# Design review: a minibinder for a Bacillales HIRAN domain-containing protein

The target was a HIRAN domain-containing protein from Bacillales, possibly a single domain of it.

Target sequence: MGSSGYGAFGNYKQEGNEDLCFNEIKDVALEDVSRQEYLQNKGRLPVLMEEVCVMDSLHNKRIAVKSVHENLLIGYLPTTYSYLLSCMKKGIRYFGQVNYSTESPIPIVKVTLNAED

Starting binder: SREARRLMREAERLLDELERLLRRQGIQTRFVDRRRRILEQLRRRFREGGDVDDIIRKLRRNISITKSAFDNLARWMERRRRRRQ

Here is the predicted structure of the unmutated complex.
Amino acid sequence: MGSSGYGAFGNYKQEGNEDLCFNEIKDVALEDVSRQEYLQNKGRLPVLMEEVCVMDSLHNKRIAVKSVHENLLIGYLPTTYSYLLSCMKKGIRYFGQVNYSTESPIPIVKVTLNAED
Amino acid sequence: SREARRLMREAERLLDELERLLRRQGIQTRFVDRRRRILEQLRRRFREGGDVDDIIRKLRRNISITKSAFDNLARWMERRRRRRQ
């Protein structure tokens, strides 16, 4: 509760703090990458540091991540990030970059995303 | 505020260094370009008398995001070096 929770040790252990919308989403492996537009159209995965963002609306009922420059869907966030829907309804948008990308032995793309309001 | 000015200088130094490193590795620098645009918007707000506490908070976020990218690039370079051995 928006109390004076900044007292001595009360703040340190209280968790109603918030705002999950601004936690860094770090090193998250995208799902279904091998089936999406980016790989299908480019014949390769996005490169290290390629800028990405969360799409404004659901794709296939999932939260999707696209390349900003190429404007191609790369893959989906794991469902543990469903809470981002309520954050985005508040107008918060998520940008980031590719942290890791490999095509073998299987396609893997990991991204880091941060809120930008 | 003196803190806001310090953070702006720190942010600029980190972005310059990251940009040089990305260029040496042959990696495109659009990430840095975006962080610079954000930094310049915050500088403008500061000069125009904007909310200093909000500006400081956003400067710290920009720096944290930039440092996280540095750490990731360092890990990538280390993995690349090991694969050559």
């Amino acid at each position: 509760m928006g109390s004076s929770g900044y007292g001595a040790f009360g703040n340190y252990k209280q968790e109603g703090n918030e705002d999950l919308c601004f936690n860094e989403i770090k090193d998250v492996a995208l799902e279904d990458v091998s089936r999406q537009e980016y790989l299908q159209n480019k014949g390769r995965l996005p490169v290290l540091m390629e800028e990405v963002c969360v799409m404004d609306s659901l794709h296939n009922k999932r939260i999707a991540v696209k390349s900003v420059h190429e404007n191609l869907l790369i893959g989906y966030l794991p469902t543990t990030y469903s809470y981002l829907l309520s954050c985005m309804k508040k107008g918060i948008r998520y940008f980031g970059q590719v942290n890791y990308s490999t095509e073998s032995p299987i396609p893997i793309v990991k991204v880091t995303l941060n809120a930008e309001d | 505020s003196r803190e806001a000015r310090r953070l702006m200088r720190e942010a600029e130094r980190l972005l310059d260094e990251l940009e040089r490193l990305l260029r040496r590795q042959g990696i495109q620098t659009r990430f840095v370009d975006r962080r610079r645009r954000i930094l310049e918007q915050l500088r403008r707000r500061f000069r125009e008398g904007g909310d200093v506490d909000d500006i400081i908070r956003k400067l710290r976020r920009n720096i944290s995001i930039t440092k996280s990218a540095f750490d990731n690039l360092a890990r990538w370079m280390e993995r690349r070096r090991r694969r050559r051995q």

All structures and binding effects described here are computed predictions, not measurements.

## 1. R34H and Q41R

In binder helix 2, Arg34 lay against target Phe95 and formed salt bridges with Glu51 and Glu116; Gln41 had no steady contact. Predicted engagement of the target intensified, making this candidate the current lead. His34 stayed against Phe95 and hydrogen-bonded to Glu51, while Arg41 made no lasting contact. A compact polar ring may suit this partly aromatic, partly acidic patch, though neither substitution was tested alone.

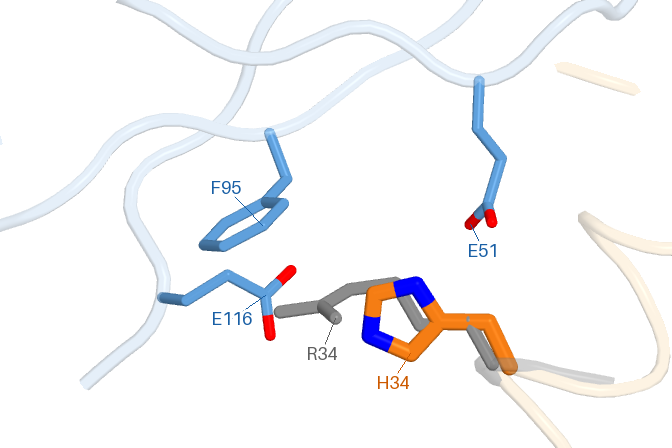
R34H beside target Glu51, Phe95 and Glu116, with the old side chain gray, the new one orange and target residues blue. Throughout, dashed lines are the polar contacts of just the one model drawn; the text counts only contacts that most of the models share.

## 2. R35Y and N72A

Binder Arg35 paired with target Glu116, and Asn72, in helix 3, hydrogen-bonded to target Asn99. Carrying both substitutions, the binder was predicted to bind better and became the current lead. Tyr35 only grazed Phe95 and Glu116, and Ala72 rested against Asn99. The lost polar bonds may have barely repaid the cost of shedding water, but the contacts offered no clear explanation.

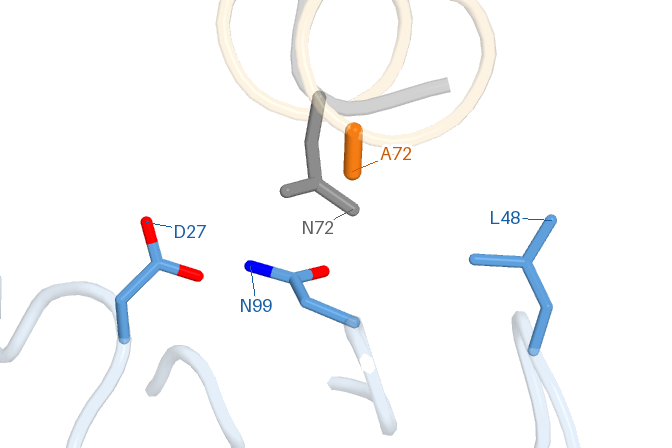
N72A near target Asp27, Leu48 and Asn99.

## 3. R30E, F31W and I65Y

Binder Arg30 lay against target His69, Phe31 against Met49 and Gln97, and Ile65 against Asn114. With these substitutions introduced, predicted affinity fell sharply. The binder docked differently: Glu30 paired with target Lys110 but approached the like-charged Asp27, Trp31 met Leu48, Tyr100 and Ser101, and Tyr65 hydrogen-bonded to Glu103. Larger rings, the reversed charge or both may have spoiled the original fit.

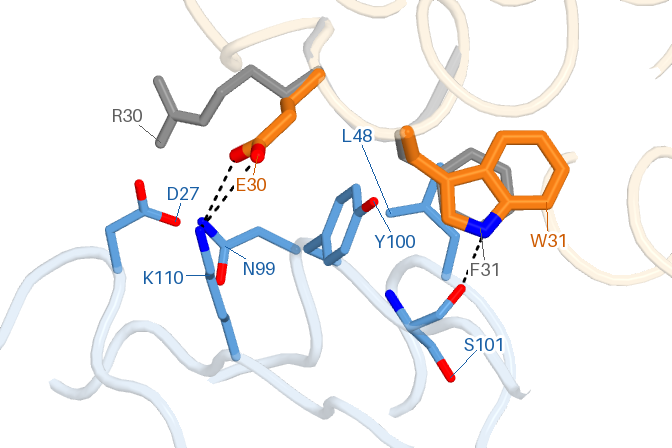
F31W and R30E near target Asp27, Leu48, Tyr100 and Lys110, with the lead laid onto the candidate's pose.

## 4. E12R, H34R and A72N

Binder Glu12, in helix 1, had no steady contact. His34 touched target Phe95 and hydrogen-bonded to Glu116, and Ala72 touched Asn99. The verdict on this candidate was a predicted destabilization of binding. Arg12 stayed clear of the target, Arg34 recovered its salt bridges, and Asn72 again bonded to the Asn99 backbone. Binder Gln28 lost its bond to the target Met49 backbone. Restored polar contacts apparently did not ensure a better interface.

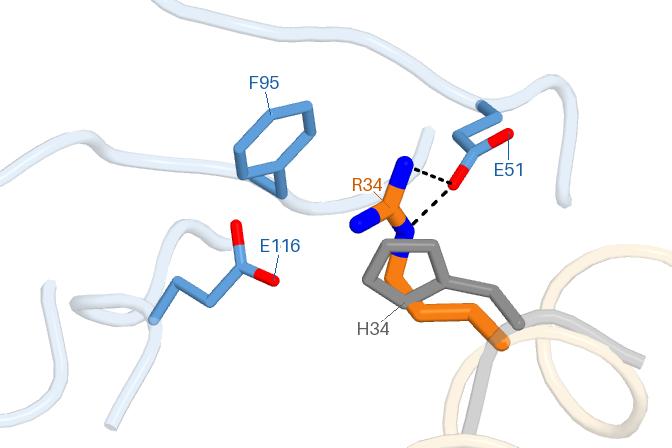
H34R beside target Glu51, Phe95 and Glu116.

## 5. I65E and L73N

In helix 3, binder Ile65 packed against target Asn114, and Leu73 brushed Leu48. Of the two designs, the current lead was by far the better predicted binder. The candidate could not be placed reliably on the target. Both substitutions made hydrophobic positions polar, and Glu65 may also have been repelled by nearby target Glu24.

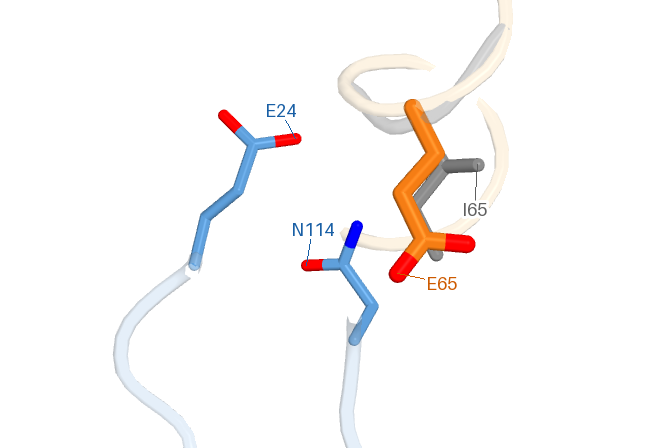
I65E near target Glu24 and Asn114, with the candidate laid onto the lead's pose.

## 6. R30S and W76K

Binder Arg30 rested on target His69, and Trp76, in helix 3, covered Leu48. Predicted engagement of the target waned greatly. Ser30 only skimmed Met49, Glu51 and His69, while Lys76 still reached Leu48. A flexible, charged chain was probably a poor replacement for a broad ring over leucine, although Ser30 may have contributed.

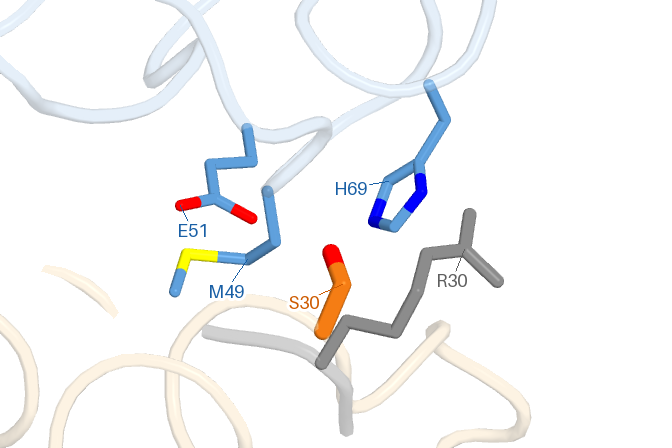
R30S near target Met49, Glu51 and His69.

## 7. R30G and W76Y

The same binder residues changed: Arg30, against target His69, and Trp76, against Leu48. Carrying this pair, the binder was predicted to bind like the current lead, which was retained. Gly30 scarcely reached Glu51, and Tyr76 kept the Leu48 contact. Arg30 thus seemed dispensable, which pointed to the loss of the ring at 76 as the previous candidate's likelier problem.

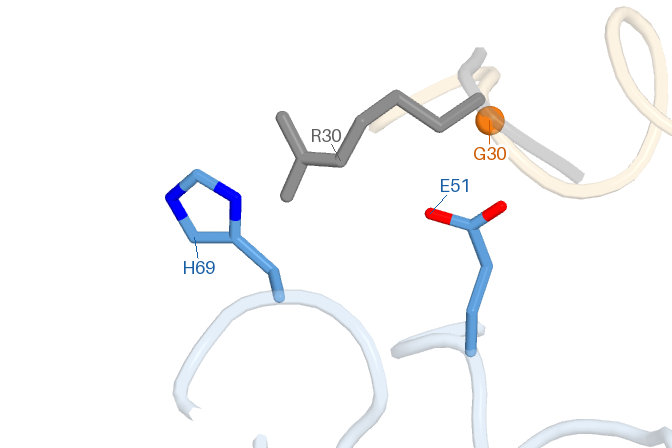
R30G near target Glu51 and His69.

## 8. R30E, R57I and I65M

Binder Arg30 touched target His69, Arg57 in helix 3 paired with Asp117, and Ile65 touched Asn114. With these substitutions, predicted affinity dropped steeply. The pose shifted, putting Glu30 against target Tyr100 and Met65 loosely beside Leu45 and Val47, while Ile57 found no partner. Adding an acid and removing two arginines plausibly weakened attraction to this acidic surface.

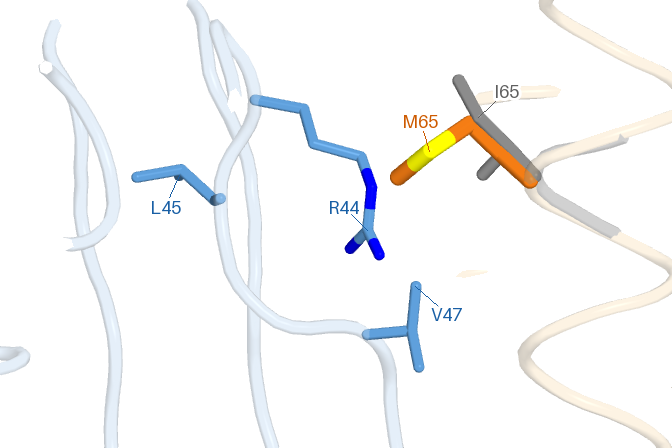
I65M near target Arg44, Leu45 and Val47, with the lead laid onto the candidate's pose.

## 9. Q28N, Y35R and L73A

From the loop before helix 2, binder Gln28 hydrogen-bonded to the target Met49 backbone. Tyr35 grazed Phe95 and Glu116, and Leu73 grazed Leu48. This candidate was judged destabilizing for predicted binding. The shorter Asn28 lost contact, Arg35 regained its salt bridge to Glu116, and Ala73 remained marginal. As in candidate 2, the design without Arg35 did better, suggesting that its bridge was worth little.

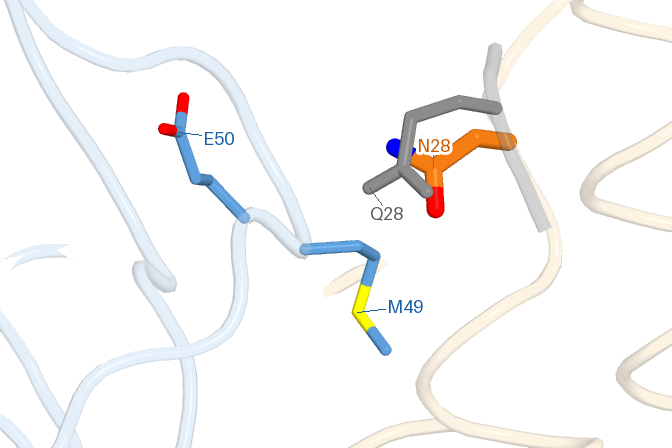
Q28N near target Met49 and Glu50.

## 10. S68T and A72L

On helix 3, binder Ser68 hydrogen-bonded to target Glu24, and Ala72 sat against Asn99. Between the two designs, the better predicted binder was the current lead. Thr68 kept the bond and pressed on Glu24 and Lys26, while Leu72 reached Asp27, Asn99 and Thr112. Extra nonpolar bulk may have crowded these polar target residues or cut them off from water.

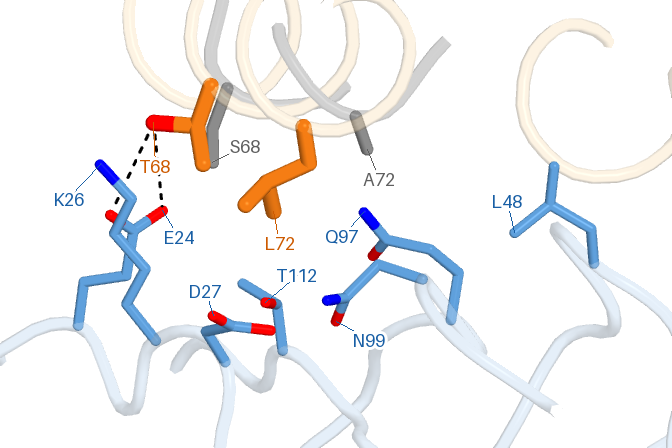
A72L and S68T near target Glu24, Lys26, Asp27, Asn99 and Thr112.

## 11. R57N, K58F and A72G

Binder Arg57 and Lys58 both paired with target Asp117, and Ala72 touched Asn99. Predicted engagement weakened drastically, and no dependable binding position emerged. Removing both charges probably loosened the hold near Asp117, and glycine may have destabilized helix 3.

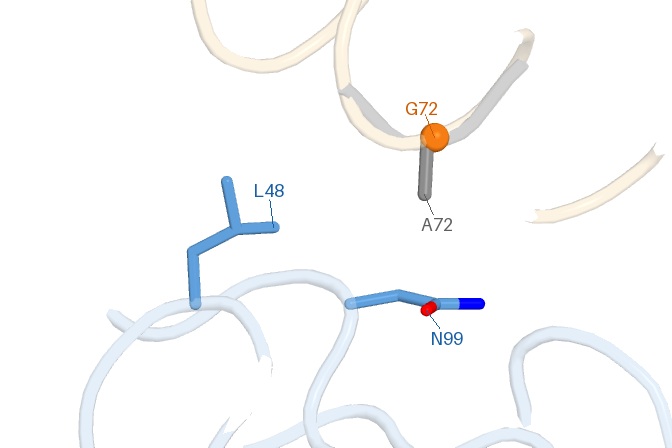
A72G near target Leu48 and Asn99, with the candidate laid onto the lead's pose.

## 12. R30E and A72N

Binder Arg30 lay on target His69, and Ala72 on Asn99. Carrying these substitutions, the binder was predicted to bind far worse than the current lead. It adopted another pose, with Glu30 on target Tyr100 and Asn72 beside Leu48, Met49 and Glu50. Earlier designs had kept their pose with Asn72, whereas every Glu30 candidate moved, suggesting repulsion near target Glu51.

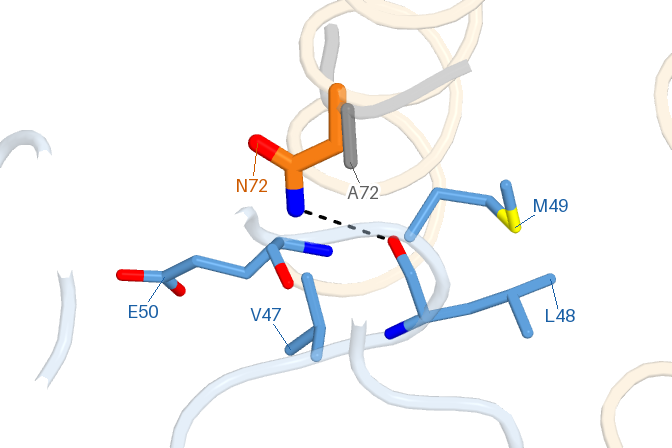
A72N near target Val47, Leu48, Met49 and Glu50, with the lead laid onto the candidate's pose.

## 13. R61F, A69V and W76I

Along helix 3, binder Arg61 lay on target Phe22 and paired with Asp117, Ala69 touched Met49, and Trp76 covered Leu48. With all three replaced, predicted affinity fell heavily, and the candidate's placement was uncertain. Losing the charge at 61 or the ring at 76 could explain this, as could adding two beta-branched residues, which helices tend to disfavor.

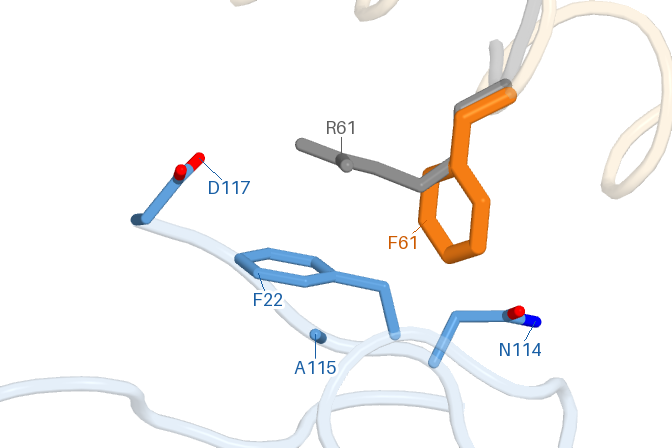
R61F near target Phe22, Asn114, Ala115 and Asp117, with the candidate laid onto the lead's pose.

## 14. H34R, K58R and R79S

Binder His34 contacted target Phe95 and Glu116, Lys58 paired with Asp117, and Arg79, in helix 3, lay on Tyr100. The verdict was roughly neutral for predicted binding, so the current lead stayed. In a shifted pose, Arg34 bridged Glu51 and Glu116, Arg58 kept Asp117 and reached Phe22, and Ser79 lost contact. The Tyr100 contact seemed expendable, unless gains elsewhere offset its loss.

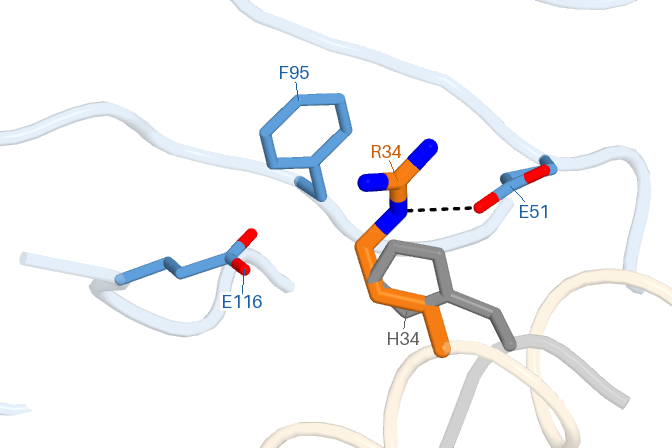
H34R beside target Glu51, Phe95 and Glu116.

## 15. H34R and R75E

Binder His34 touched target Phe95 and Glu116, and Arg75, in helix 3, paired with Asp27. Neither this candidate nor the current lead was clearly the better predicted binder, and the lead was kept. Arg34 again bridged Glu51 and Glu116, while Glu75 made no steady contact. The Asp27 bridge appeared minor, and any advantage of histidine over arginine at 34 looked small or dependent on context.

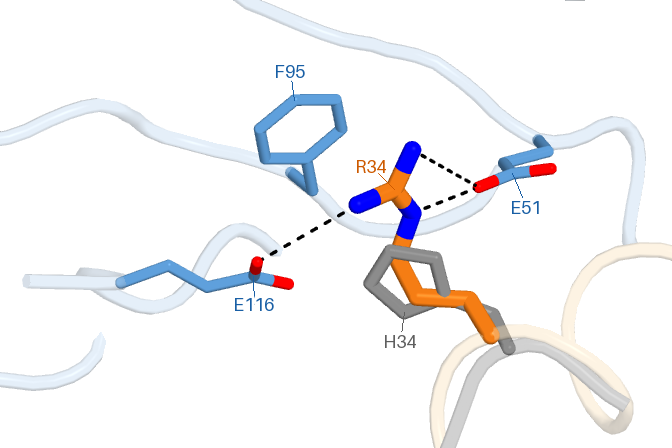
H34R with target Glu51, Phe95 and Glu116.

## 16. R30K and I38N

In helix 2, binder Arg30 rested on target His69, and Ile38 brushed Glu116. Predicted engagement persisted essentially unchanged, and the current lead stood. Lys30 kept the His69 contact, as might be expected of another long, basic chain, and Asn38 hydrogen-bonded to Glu116. Binder Gln28 lost its bond to the target Met49 backbone, as in the other neutral candidates, so that bond seemed nonessential.

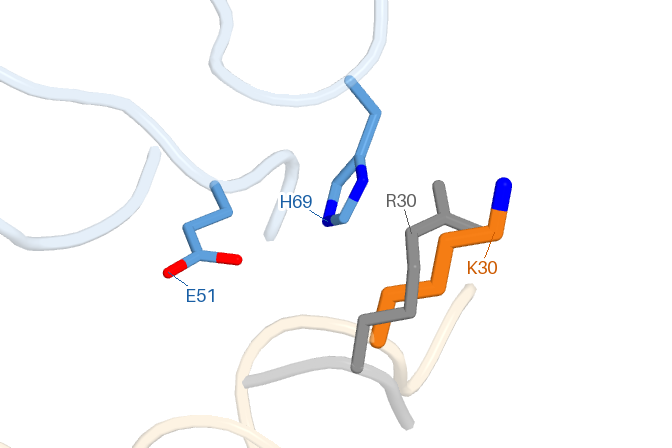
R30K near target Glu51 and His69.

## 17. Y35H, L73K and R79Q

Binder Tyr35 skimmed target Phe95 and Glu116, Leu73 skimmed Leu48, and Arg79 lay on Tyr100. Carrying these substitutions, the binder was predicted to bind much worse, with no trustworthy pose. Since position 79 had tolerated serine, suspicion fell on His35 and Lys73. Every candidate lacking Leu73 did worse despite its faint target contact, so it may have supported the binder's own fold.

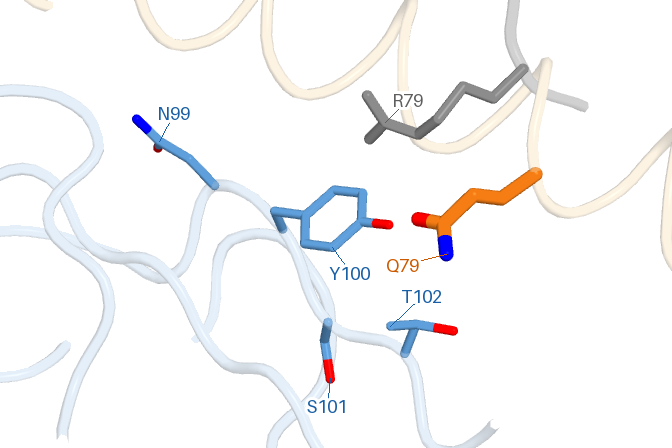
R79Q near target Asn99, Tyr100, Ser101 and Thr102.

## 18. T29S, Y35L and S64R

Binder Thr29, in the loop, and Ser64, in helix 3, had no steady contacts; Tyr35 only grazed target Phe95 and Glu116. With these substitutions introduced, predicted affinity rose, and the candidate became the current lead. Ser29 took over from Gln28 in bonding to the Met49 backbone, Leu35 packed against Phe95, and Arg64 brushed Phe22. Binder Phe31 left Met49 for target Glu51, Phe95 and Gly96. Closer hydrophobic packing around Phe95 plausibly helped, though no substitution was isolated.

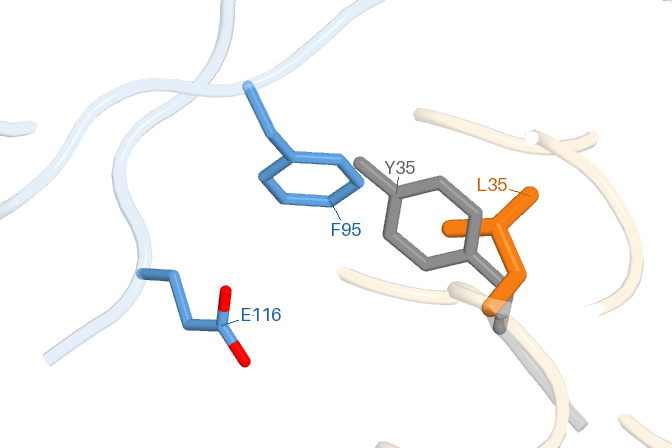
Y35L beside target Phe95 and Glu116.

## The resulting design

Candidate 18 was the best overall, carrying T29S, R34H, R35L, Q41R, S64R and N72A relative to the start. It was predicted to bind far better than the starting binder, with a confidently modelled interface.

Final binder: SREARRLMREAERLLDELERLLRRQGIQSRFVDHLRRILERLRRRFREGGDVDDIIRKLRRNIRITKSAFDALARWMERRRRRRQ

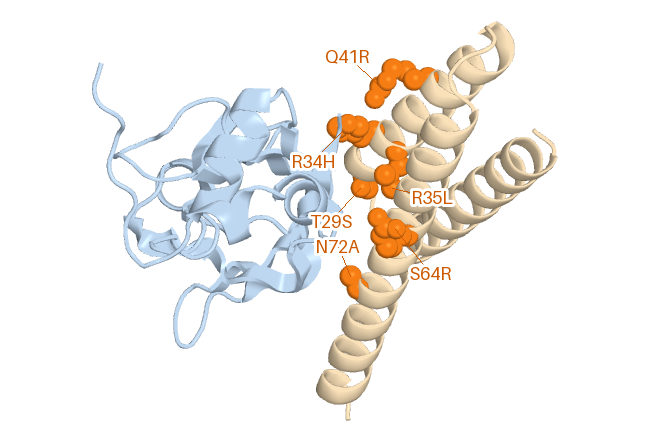
The whole final complex, with the target pale blue, the binder pale orange and side chains that differ from the start as orange spheres.

## What the predictions favored

Because substitutions always came in groups, these preferences were inferred from patterns across candidates.

The predictions favored hydrophobic cover for target Phe95, supplied by binder Phe31, Leu35, Ile38 and Ile65, although 38 tolerated asparagine in an earlier lead. Histidine or arginine at 34 could touch that ring while also bonding to target Glu51 and Glu116. Target Met49 met binder Leu22 and Ala69 and offered its backbone to Ser29. Target Leu48 was best served by an aromatic residue at 76, either tryptophan or tyrosine.

Basic side chains suited the target's acidic end: in the final model, binder Arg41 paired with Glu116, and Lys58 and Arg61 with Asp117. Small residues suited the polar stretch around target Glu24 and Asn99, with serine at binder position 68 and alanine at 72. Arginines 75 and 79 appeared replaceable, as did Arg30 by lysine or glycine.

The predictions argued against glutamate at binder position 30, replacing Ile65 or Leu73, losing the ring at 76, adding bulk at 68 and 72 together, and stripping the positive charges facing target Asp117. Extra salt bridges and hydrogen bonds did not in themselves bring better predicted binding.